# An antibody Fv against a Gemmata helix-turn-helix protein

The surface this antibody covers combines helical segments with an extended loop, presenting aromatic side chains beside a positively charged stretch. It belongs to an HTH_17 DNA-binding protein from Gemmata.

Target sequence: MLTVTEAAEHACVSESLVYAWCADGTLPHTRMGRKGKRGTIRIAVEALDGVLSAFKVGARRSCSEHSENHRKDP

Starting Fv: VH: EVQLQQSGAEVVRSGASVKLSCTASGFTISGGAVHWVKQRPEKGLEWIGWILGVDTTNYVPKFQGKATMTADTSSNTAYLQLSSLTSEDTAVYYCNAAVAYGGGYYDYWGQGTLVTVSA VL: DIVMTQSQKFMSTSVGDRVSITCKASQNVGTNVAWYQQKPGQSPKLMIYSASNRYTGVPDRFTGSGSGTDFTLTISNMQSEDLADYFCQQQYSEPLTFGAGTKLELK

The predicted pose of the binder on its target:
Amino acid sequence: MLTVTEAAEHACVSESLVYAWCADGTLPHTRMGRKGKRGTIRIAVEALDGVLSAFKVGARRSCSEHSENHRKDP
Amino acid sequence: EVQLQQSGAEVVRSGASVKLSCTASGFTISGGAVHWVKQRPEKGLEWIGWILGVDTTNYVPKFQGKATMTADTSSNTAYLQLSSLTSEDTAVYYCNAAVAYGGGYYDYWGQGTLVTVSA
Amino acid sequence: DIVMTQSQKFMSTSVGDRVSITCKASQNVGTNVAWYQQKPGQSPKLMIYSASNRYTGVPDRFTGSGSGTDFTLTISNMQSEDLADYFCQQQYSEPLTFGAGTKLELK
């Protein structure tokens, strides 16, 4: 299971975009924590890869494949 | 109900720029990737790149500096700007939304925008 | 870049025929291939994804097959509305490349 930070790194996208996908139902996820508290988000790698495949962003995509990618690591 | 509506045909001078739009209705473009595809007669289909959300982009190297993809989630619209136009840029440009939500996968195409570059 | 080769640019066919359109990848792409139909004056329309899955609304007479480097789109019992250009696209590695297309024509 990935954290939001790890999912963003895996997908080469911002954490903000990962949170948006979780909030709008695009990306299946689990909230972990106690009942009545805002839990942390956990994402299965398989769910993330399935969504990226559906987006047609390449099955072997990585963060540094082509010059001038706008997604950047900090 | 569900559609991608692209902006109208453009006739533009060599050296100028043009900005094409692609507006979604019936779904939200942020729930997927918007791809841009160039088609010239006898040259087939050429993939330009994709945009995720508003600022995450990937371009084919030959389109770096030529094409700029942006999106505006409030208007549910993706944009393709083409700069320093030459006759090689005369083509039909398609937007294509590859969307995942509700457990389903959806593939939508705009109707295409003809860009004609004049001398 | 992965080159997708459709060796037949044109194919002559008749209503009722079984037609097979081929596409060869320059390297192994697994099952990461889509097929599109395009009619004159229209945008491309997804027919097959992941080599063999029919997209929603695509008739049963369209079948995709293959893996690795060799892919086939088969139309059984060809209909007049199936006359179009057909393109394969690999979705394994960016840039996402298309074949040059195969145009089905009536005999």
């Amino acid at each position: 299971m990935l954290t939001v930070t790890e999912a963003a790194e895996h997908a080469c996208v911002s954490e903000s975009l990962v949170y948006a996908w979780c909030a709008d139902g695009t990306l299946p996820h689990t909230r972990m924590g106690r009942k009545g508290k805002r839990g942390t988000i956990r994402i299965a790698v398989e769910a993330l890869d399935g969504v990226l495949s559906a987006f047609k962003v390449g099955a072997r995509r990585s963060c540094s494949e082509h010059s001038e990618n706008h997604r950047k690591d900090p | 109900e569900v559609q991608l509506q692209q902006s109208g045909a453009e006739v533009v001078r060599s050296g100028a720029s043009v900005k094409l739009s692609c507006t979604a209705s019936g779904f939200t473009i942020s729930g997927g990737a918007v791809h841009w595809v160039k088609q010239r007669p006898e040259k087939g289909l050429e993939w330009i790149g994709w945009i995720l959300g508003v600022d995450t982009t990937n371009y084919v190297p030959k389109f770096q500096g030529k094409a700029t993809m942006t999106a505006d989630t409030s208007s549910n619209t993706a944009y393709l700007q083409l700069s320093s136009l030459t006759s090689e840029d005369t083509a039909v440009y398609y937007c294509n939304a590859a969307v995942a939500y509700g457990g389903g996968y959806y593939d939508y195409w705009g109707q295409g925008t003809l860009v004609t570059v004049s001398a | 870049d992965i080159v997708m080769t459709q060796s037949q640019k044109f194919m002559s066919t008749s209503v009722g025929d079984r037609v097979s359109i081929t596409c060869k990848a320059s390297q192994n792409v697994g099952t990461n291939v889509a097929w599109y139909q395009q009619k004159p004056g229209q945008s491309p329309k997804l027919m097959i994804y992941s080599a063999s899955n029919r997209y929603t609304g695509v008739p049963d007479r369209f079948t995709g097959s293959g893996s690795g480097t060799d892919f086939t789109l088969t139309i059984s019992n060809m209909q007049s509305e199936d006359l179009a250009d057909y393109f394969c696209q690999q979705q394994y590695s960016e840039p996402l490349t298309f074949g040059a297309g195969t145009k089905l024509e009536l005999k």

All structures and outcomes here are computed, not measured, with each effect judged from a predicted interface. Numbering runs sequentially along each chain, not by an antibody scheme. Substitutions are always in the binder, and other residues without a heavy-chain or light-chain label belong to the target.

Initially, the heavy-chain loops cover W21 and F55. K56 reaches between the antibody's domains, forming a salt bridge with heavy-chain D107 and hydrogen bonds with heavy-chain N96 and light-chain Y36. CDR-L3 pairs with the backbone of A59 and R60.

## The aromatic patch and the basic loop

Trial 1 makes the substitution heavy-chain L52V, and the binder is predicted to grip more loosely than the starting design. In CDR-H2, leucine rests against W21 and F55. The shorter valine meets L17 and W21 but misses F55, while light-chain L96 loses contact with K56. Reduced reach may be the cost, and leucine stays.

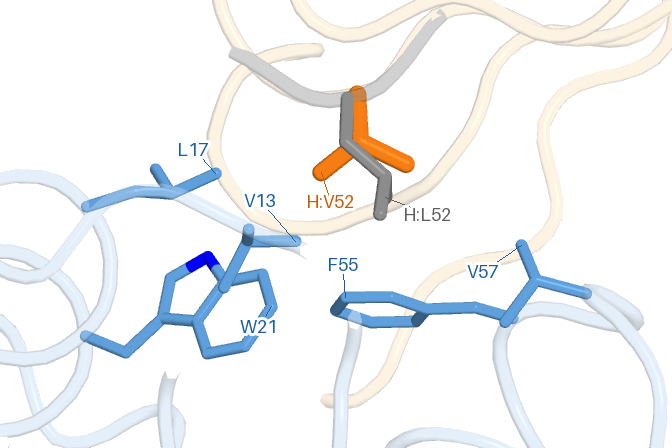
Heavy-chain L52V near L17, W21 and F55, with the old side chain gray, the new one orange and target residues blue. In every panel, a dashed line is a polar contact in that particular model; a bond that most other predictions lack is treated as absent in the text.

In trial 2, light-chain E94N is expected to leave the binder holding more tightly. The CDR-L3 glutamate only brushes V57, G58 and R61, whereas asparagine hydrogen-bonds to the V57 backbone. An amide can donate as well as accept hydrogen bonds, which plausibly suits exposed backbone. This variant becomes the working design.

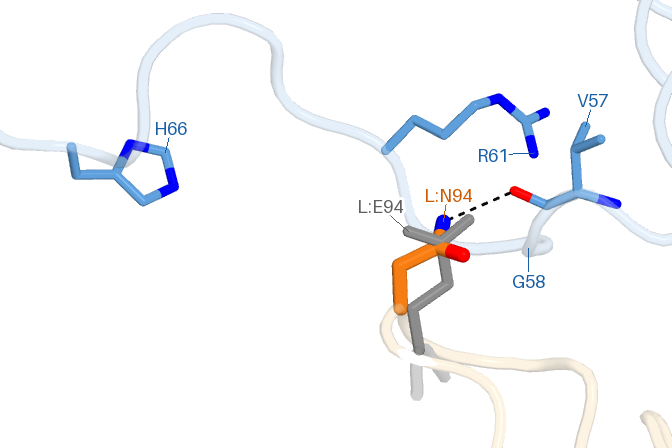
Light-chain E94N beside V57, G58 and R61.

If the binder takes on heavy-chain D107N with light-chain Q91G and N94D, as in trial 3, its predicted engagement is greatly impaired. The original residues supply the salt bridge to K56, packing against that lysine, and bonds to the A59 and V57 backbones. The variant cannot be placed reliably, so its contacts are unknown. Removing the lysine's charge partner may contribute, but no substitution is isolated, and none is kept.

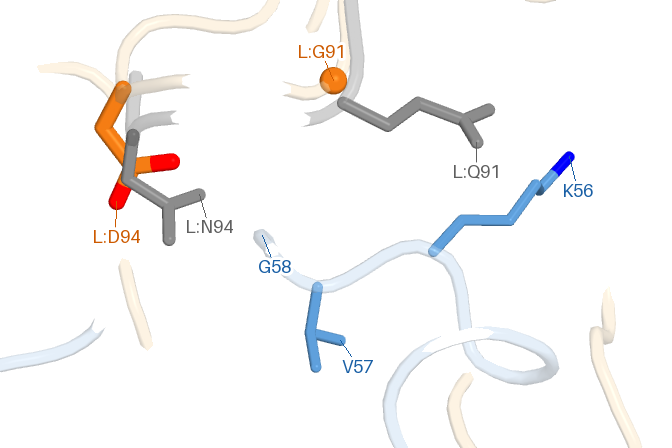
Light-chain Q91G and N94D, laid onto the earlier design's pose near K56, V57 and G58.

Trial 4 sets heavy-chain N96D against the working design: the two are predicted to bind about equally. The hydrogen bond from this CDR-H3 position to K56 becomes a salt bridge, and heavy-chain H35 gains a bond to the K56 backbone. The cost of stripping water from another carboxylate may offset these gains. Asparagine remains.

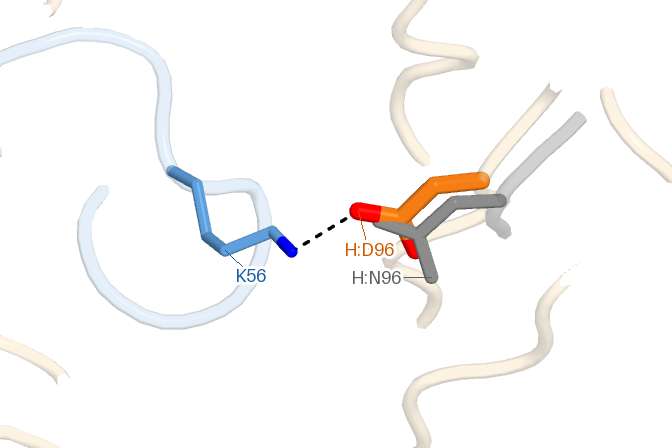
Heavy-chain N96D beside K56.

Once heavy-chain L52K and T56V and light-chain Q91D are made in trial 5, the modelled grip is far looser. In the working design, the leucine touches V13, W21 and F55, the threonine touches V13, and the glutamine engages K56 and A59. No dependable arrangement emerges for the variant. A charge against the hydrophobic patch is one possible cause, and the whole set is dropped.

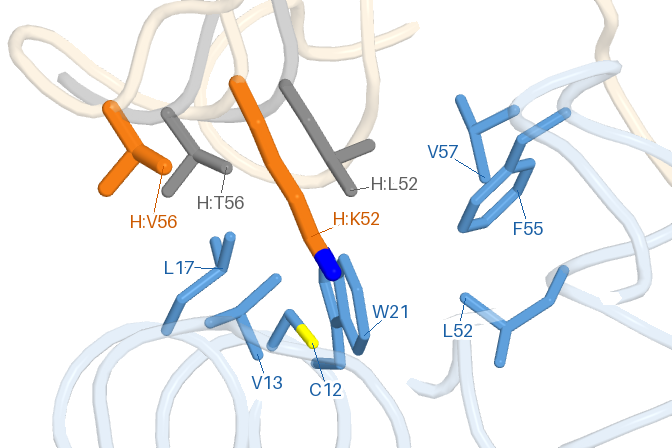
Heavy-chain L52K and T56V, superimposed on the earlier pose near V13, W21 and F55.

Trial 6 combines light-chain Q91E, Y92G and N94D, which are expected to leave binding much weaker. The replaced residues bond to the backbone of V57, A59 and R60 and lie against K56 and R60. The new geometry is too uncertain to read, but adding acids near a basic loop apparently cannot replace that fit. The working design stands.

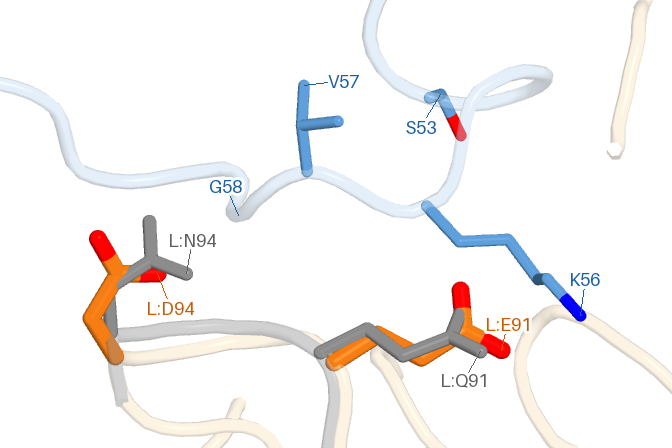
Light-chain Q91E and N94D, laid onto the earlier pose beside K56, V57 and G58.

## The walls around F55, K56 and V57

With heavy-chain A33H in trial 7, computed engagement is severely impaired. This CDR-H1 alanine sits directly against F55, and the histidine variant finds no trustworthy placement. An imidazole ring probably crowds a space suited to a methyl group, so alanine is retained.

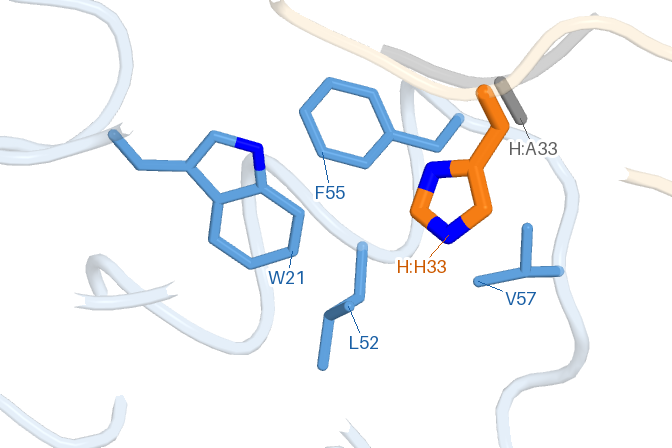
Heavy-chain A33H, overlaid on the earlier pose near W21, F55 and V57.

Trial 8 compares heavy-chain D107E with the working design: the variant is predicted to bind more weakly. Glutamate preserves the salt bridge from CDR-H3 to K56 and adds packing against it, so the contacts alone do not explain the loss. The extra methylene may force a less comfortable geometry. Aspartate stays.

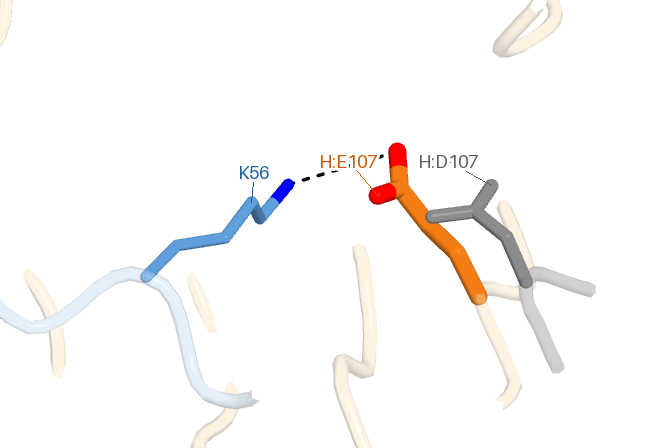
Heavy-chain D107E beside K56.

Once heavy-chain W50L is made in trial 9, the binder is expected to grip far more loosely. Both side chains touch V57 from CDR-H2, but with leucine, light-chain N94 loses its bond to the V57 backbone. The broad indole may hold the target loop where the light chain can reach it. Tryptophan is kept.

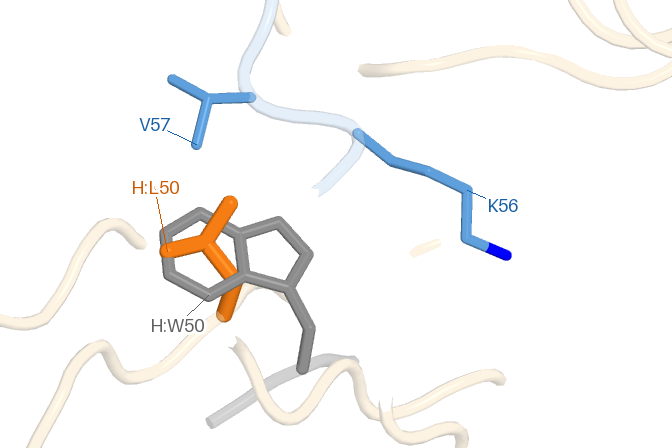
Heavy-chain W50L near K56 and V57.

## Along the CDR-H2, CDR-L3 and CDR-H1 surfaces

In trial 10, heavy-chain V54D is predicted to leave the binder holding more tightly. Valine has no consistent partner, whereas aspartate hydrogen-bonds to both the side chain and backbone of S14 and nestles against S14 and L17. A carboxylate suits a serine just ahead of a helix, where hydrogen-bond donors are often free. This seems to outweigh the loss of heavy-chain L52 packing against W21 and F55, and the substitution is carried forward.

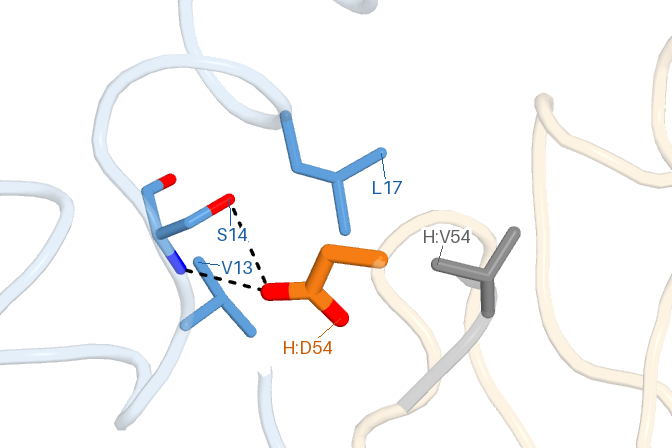
Heavy-chain V54D near V13, S14 and L17, with the old binder laid onto the new pose.

If the binder takes on light-chain Q91T, Y92G and N94E, as in trial 11, modelled engagement is impaired. Threonine still touches K56 but lacks the backbone bond to A59. Glycine keeps its own A59 bond but gives up R60, and glutamate bonds to the backbone of G58 instead of V57. Heavy-chain Y105 also parts from V51. A thinner hold on the loop may explain the combined result, and none of these is adopted.

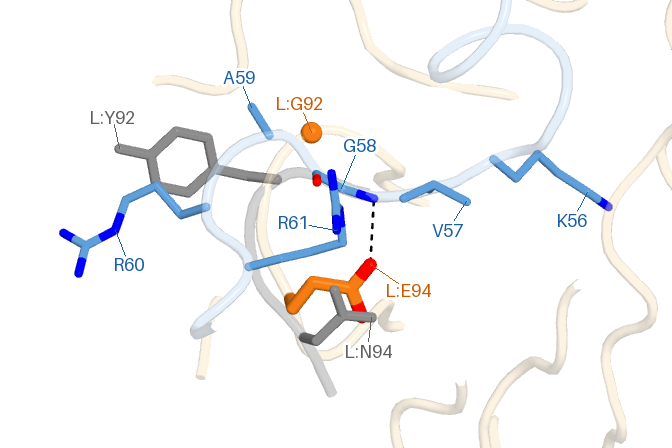
Light-chain N94E and Y92G along the target stretch from K56 to R61.

Trial 12 weighs heavy-chain A33Y against the working design: predicted binding is far weaker. Tyrosine keeps the F55 contact and reaches V57, while heavy-chain N58 gains a bond to E65. However, the W21 hydrogen bond passes from heavy-chain S30 to heavy-chain G31, and heavy-chain D54 loses its bonds to S14. As with histidine, a ring seems too bulky here, and alanine stays.

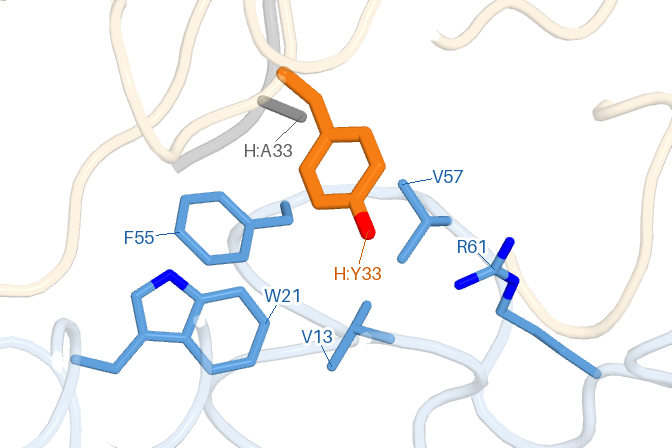
Heavy-chain A33Y among W21, F55 and V57.

Once light-chain S93Q is made in trial 13, the computed grip is about as tight as before. Either residue merely grazes R60, suggesting that this side chain contributes little. Elsewhere, heavy-chain A100 gains contact with V51 and heavy-chain G102 a backbone bond to G25, without clear benefit. Serine remains.

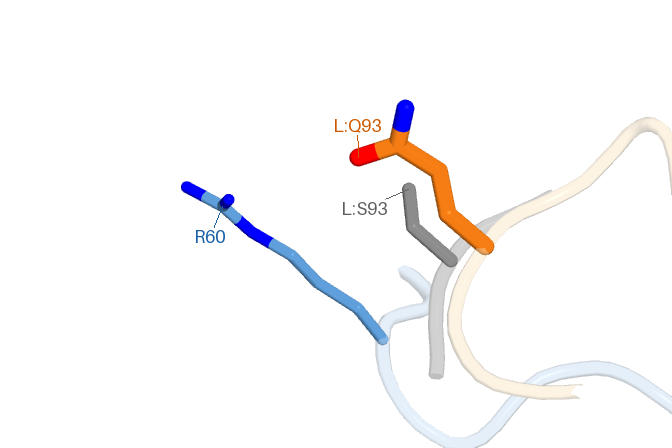
Light-chain S93Q beside R60.

## The rim at the helix ends

Trial 14 brings together heavy-chain G31S, G53N and N58V, which are expected to leave the binder holding less tightly. Serine turns a glancing contact into hydrogen bonds with D24 and T26. The new asparagine, like the glycine before it, only skims L17, and valine loses a faint contact with N69. These contacts do not explain the decline, though either glycine may allow a useful loop shape. The set is discarded.

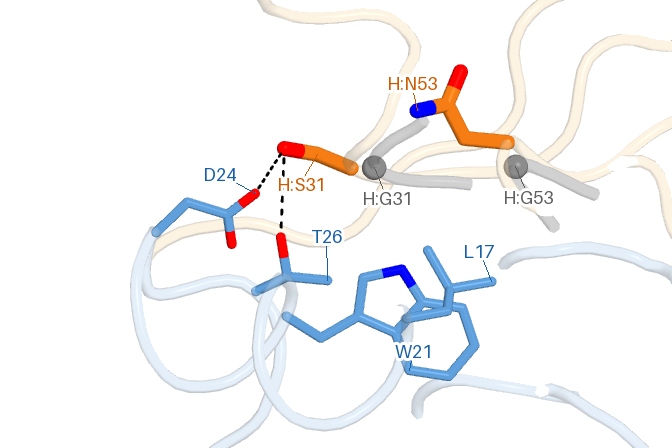
Heavy-chain G31S and G53N near L17, W21, D24 and T26.

If the binder takes on heavy-chain A98G, G102A and Y105R, as in trial 15, its predicted engagement is enhanced. In CDR-H3, glycine relinquishes most of alanine's packing against F55 and K56, while position 102, previously without a steady partner, pairs backbone to backbone with G25. Tyrosine lay against G50, V51 and A54; arginine keeps A54 and hydrogen-bonds to the side chain and backbone of S53.

Nearby, heavy-chain L52 regains F55, heavy-chain Y101 meets G25, and heavy-chain A100 trades a backbone bond to T26 for packing against V51. The loop may settle better as a whole, although no single substitution can be credited. All three are kept.

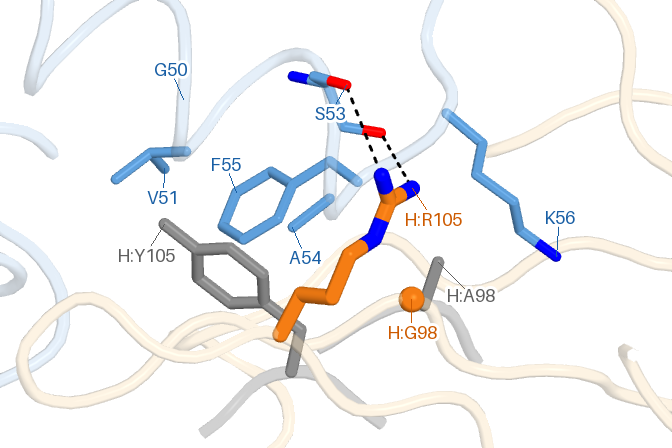
Heavy-chain Y105R and A98G near V51, S53, A54, F55 and K56.

## The whole interface

The best design carries light-chain E94N and heavy-chain V54D, A98G, G102A and Y105R. Its interface is confidently modelled, and it is predicted to bind far more tightly than the starting Fv.

Final Fv: VH: EVQLQQSGAEVVRSGASVKLSCTASGFTISGGAVHWVKQRPEKGLEWIGWILGDDTTNYVPKFQGKATMTADTSSNTAYLQLSSLTSEDTAVYYCNAGVAYAGGRYDYWGQGTLVTVSA VL: DIVMTQSQKFMSTSVGDRVSITCKASQNVGTNVAWYQQKPGQSPKLMIYSASNRYTGVPDRFTGSGSGTDFTLTISNMQSEDLADYFCQQQYSNPLTFGAGTKLELK

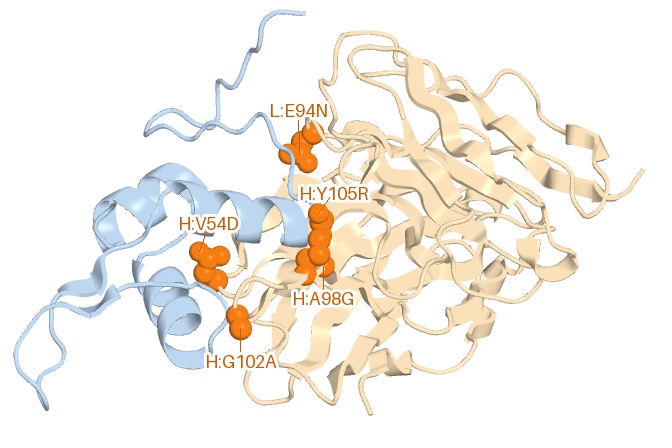
The final complex, with the target pale blue, the binder pale orange and side chains that differ from the start as orange spheres.

The predictions favor a close fit around F55, K56 and V57. That means small heavy-chain A33 and hydrophobic heavy-chain L52 against F55, broad heavy-chain W50 against V57, and short, acidic heavy-chain D107 at K56, supported by heavy-chain H35, heavy-chain N96 and light-chain Y36.

Around this core, they favor well-placed hydrogen bonds: an amide at light-chain 94 for the V57 backbone, a carboxylate at heavy-chain 54 for S14, and the combined CDR-H3 substitutions that reach G25 and S53. Light-chain Q91 and light-chain Y92 are best retained, though they are only changed in combinations. The predictions disfavor rings at heavy-chain 33, trimming heavy-chain 50 or 52, lengthening heavy-chain 107, and loading CDR-L3 with acids simply because the target loop is basic.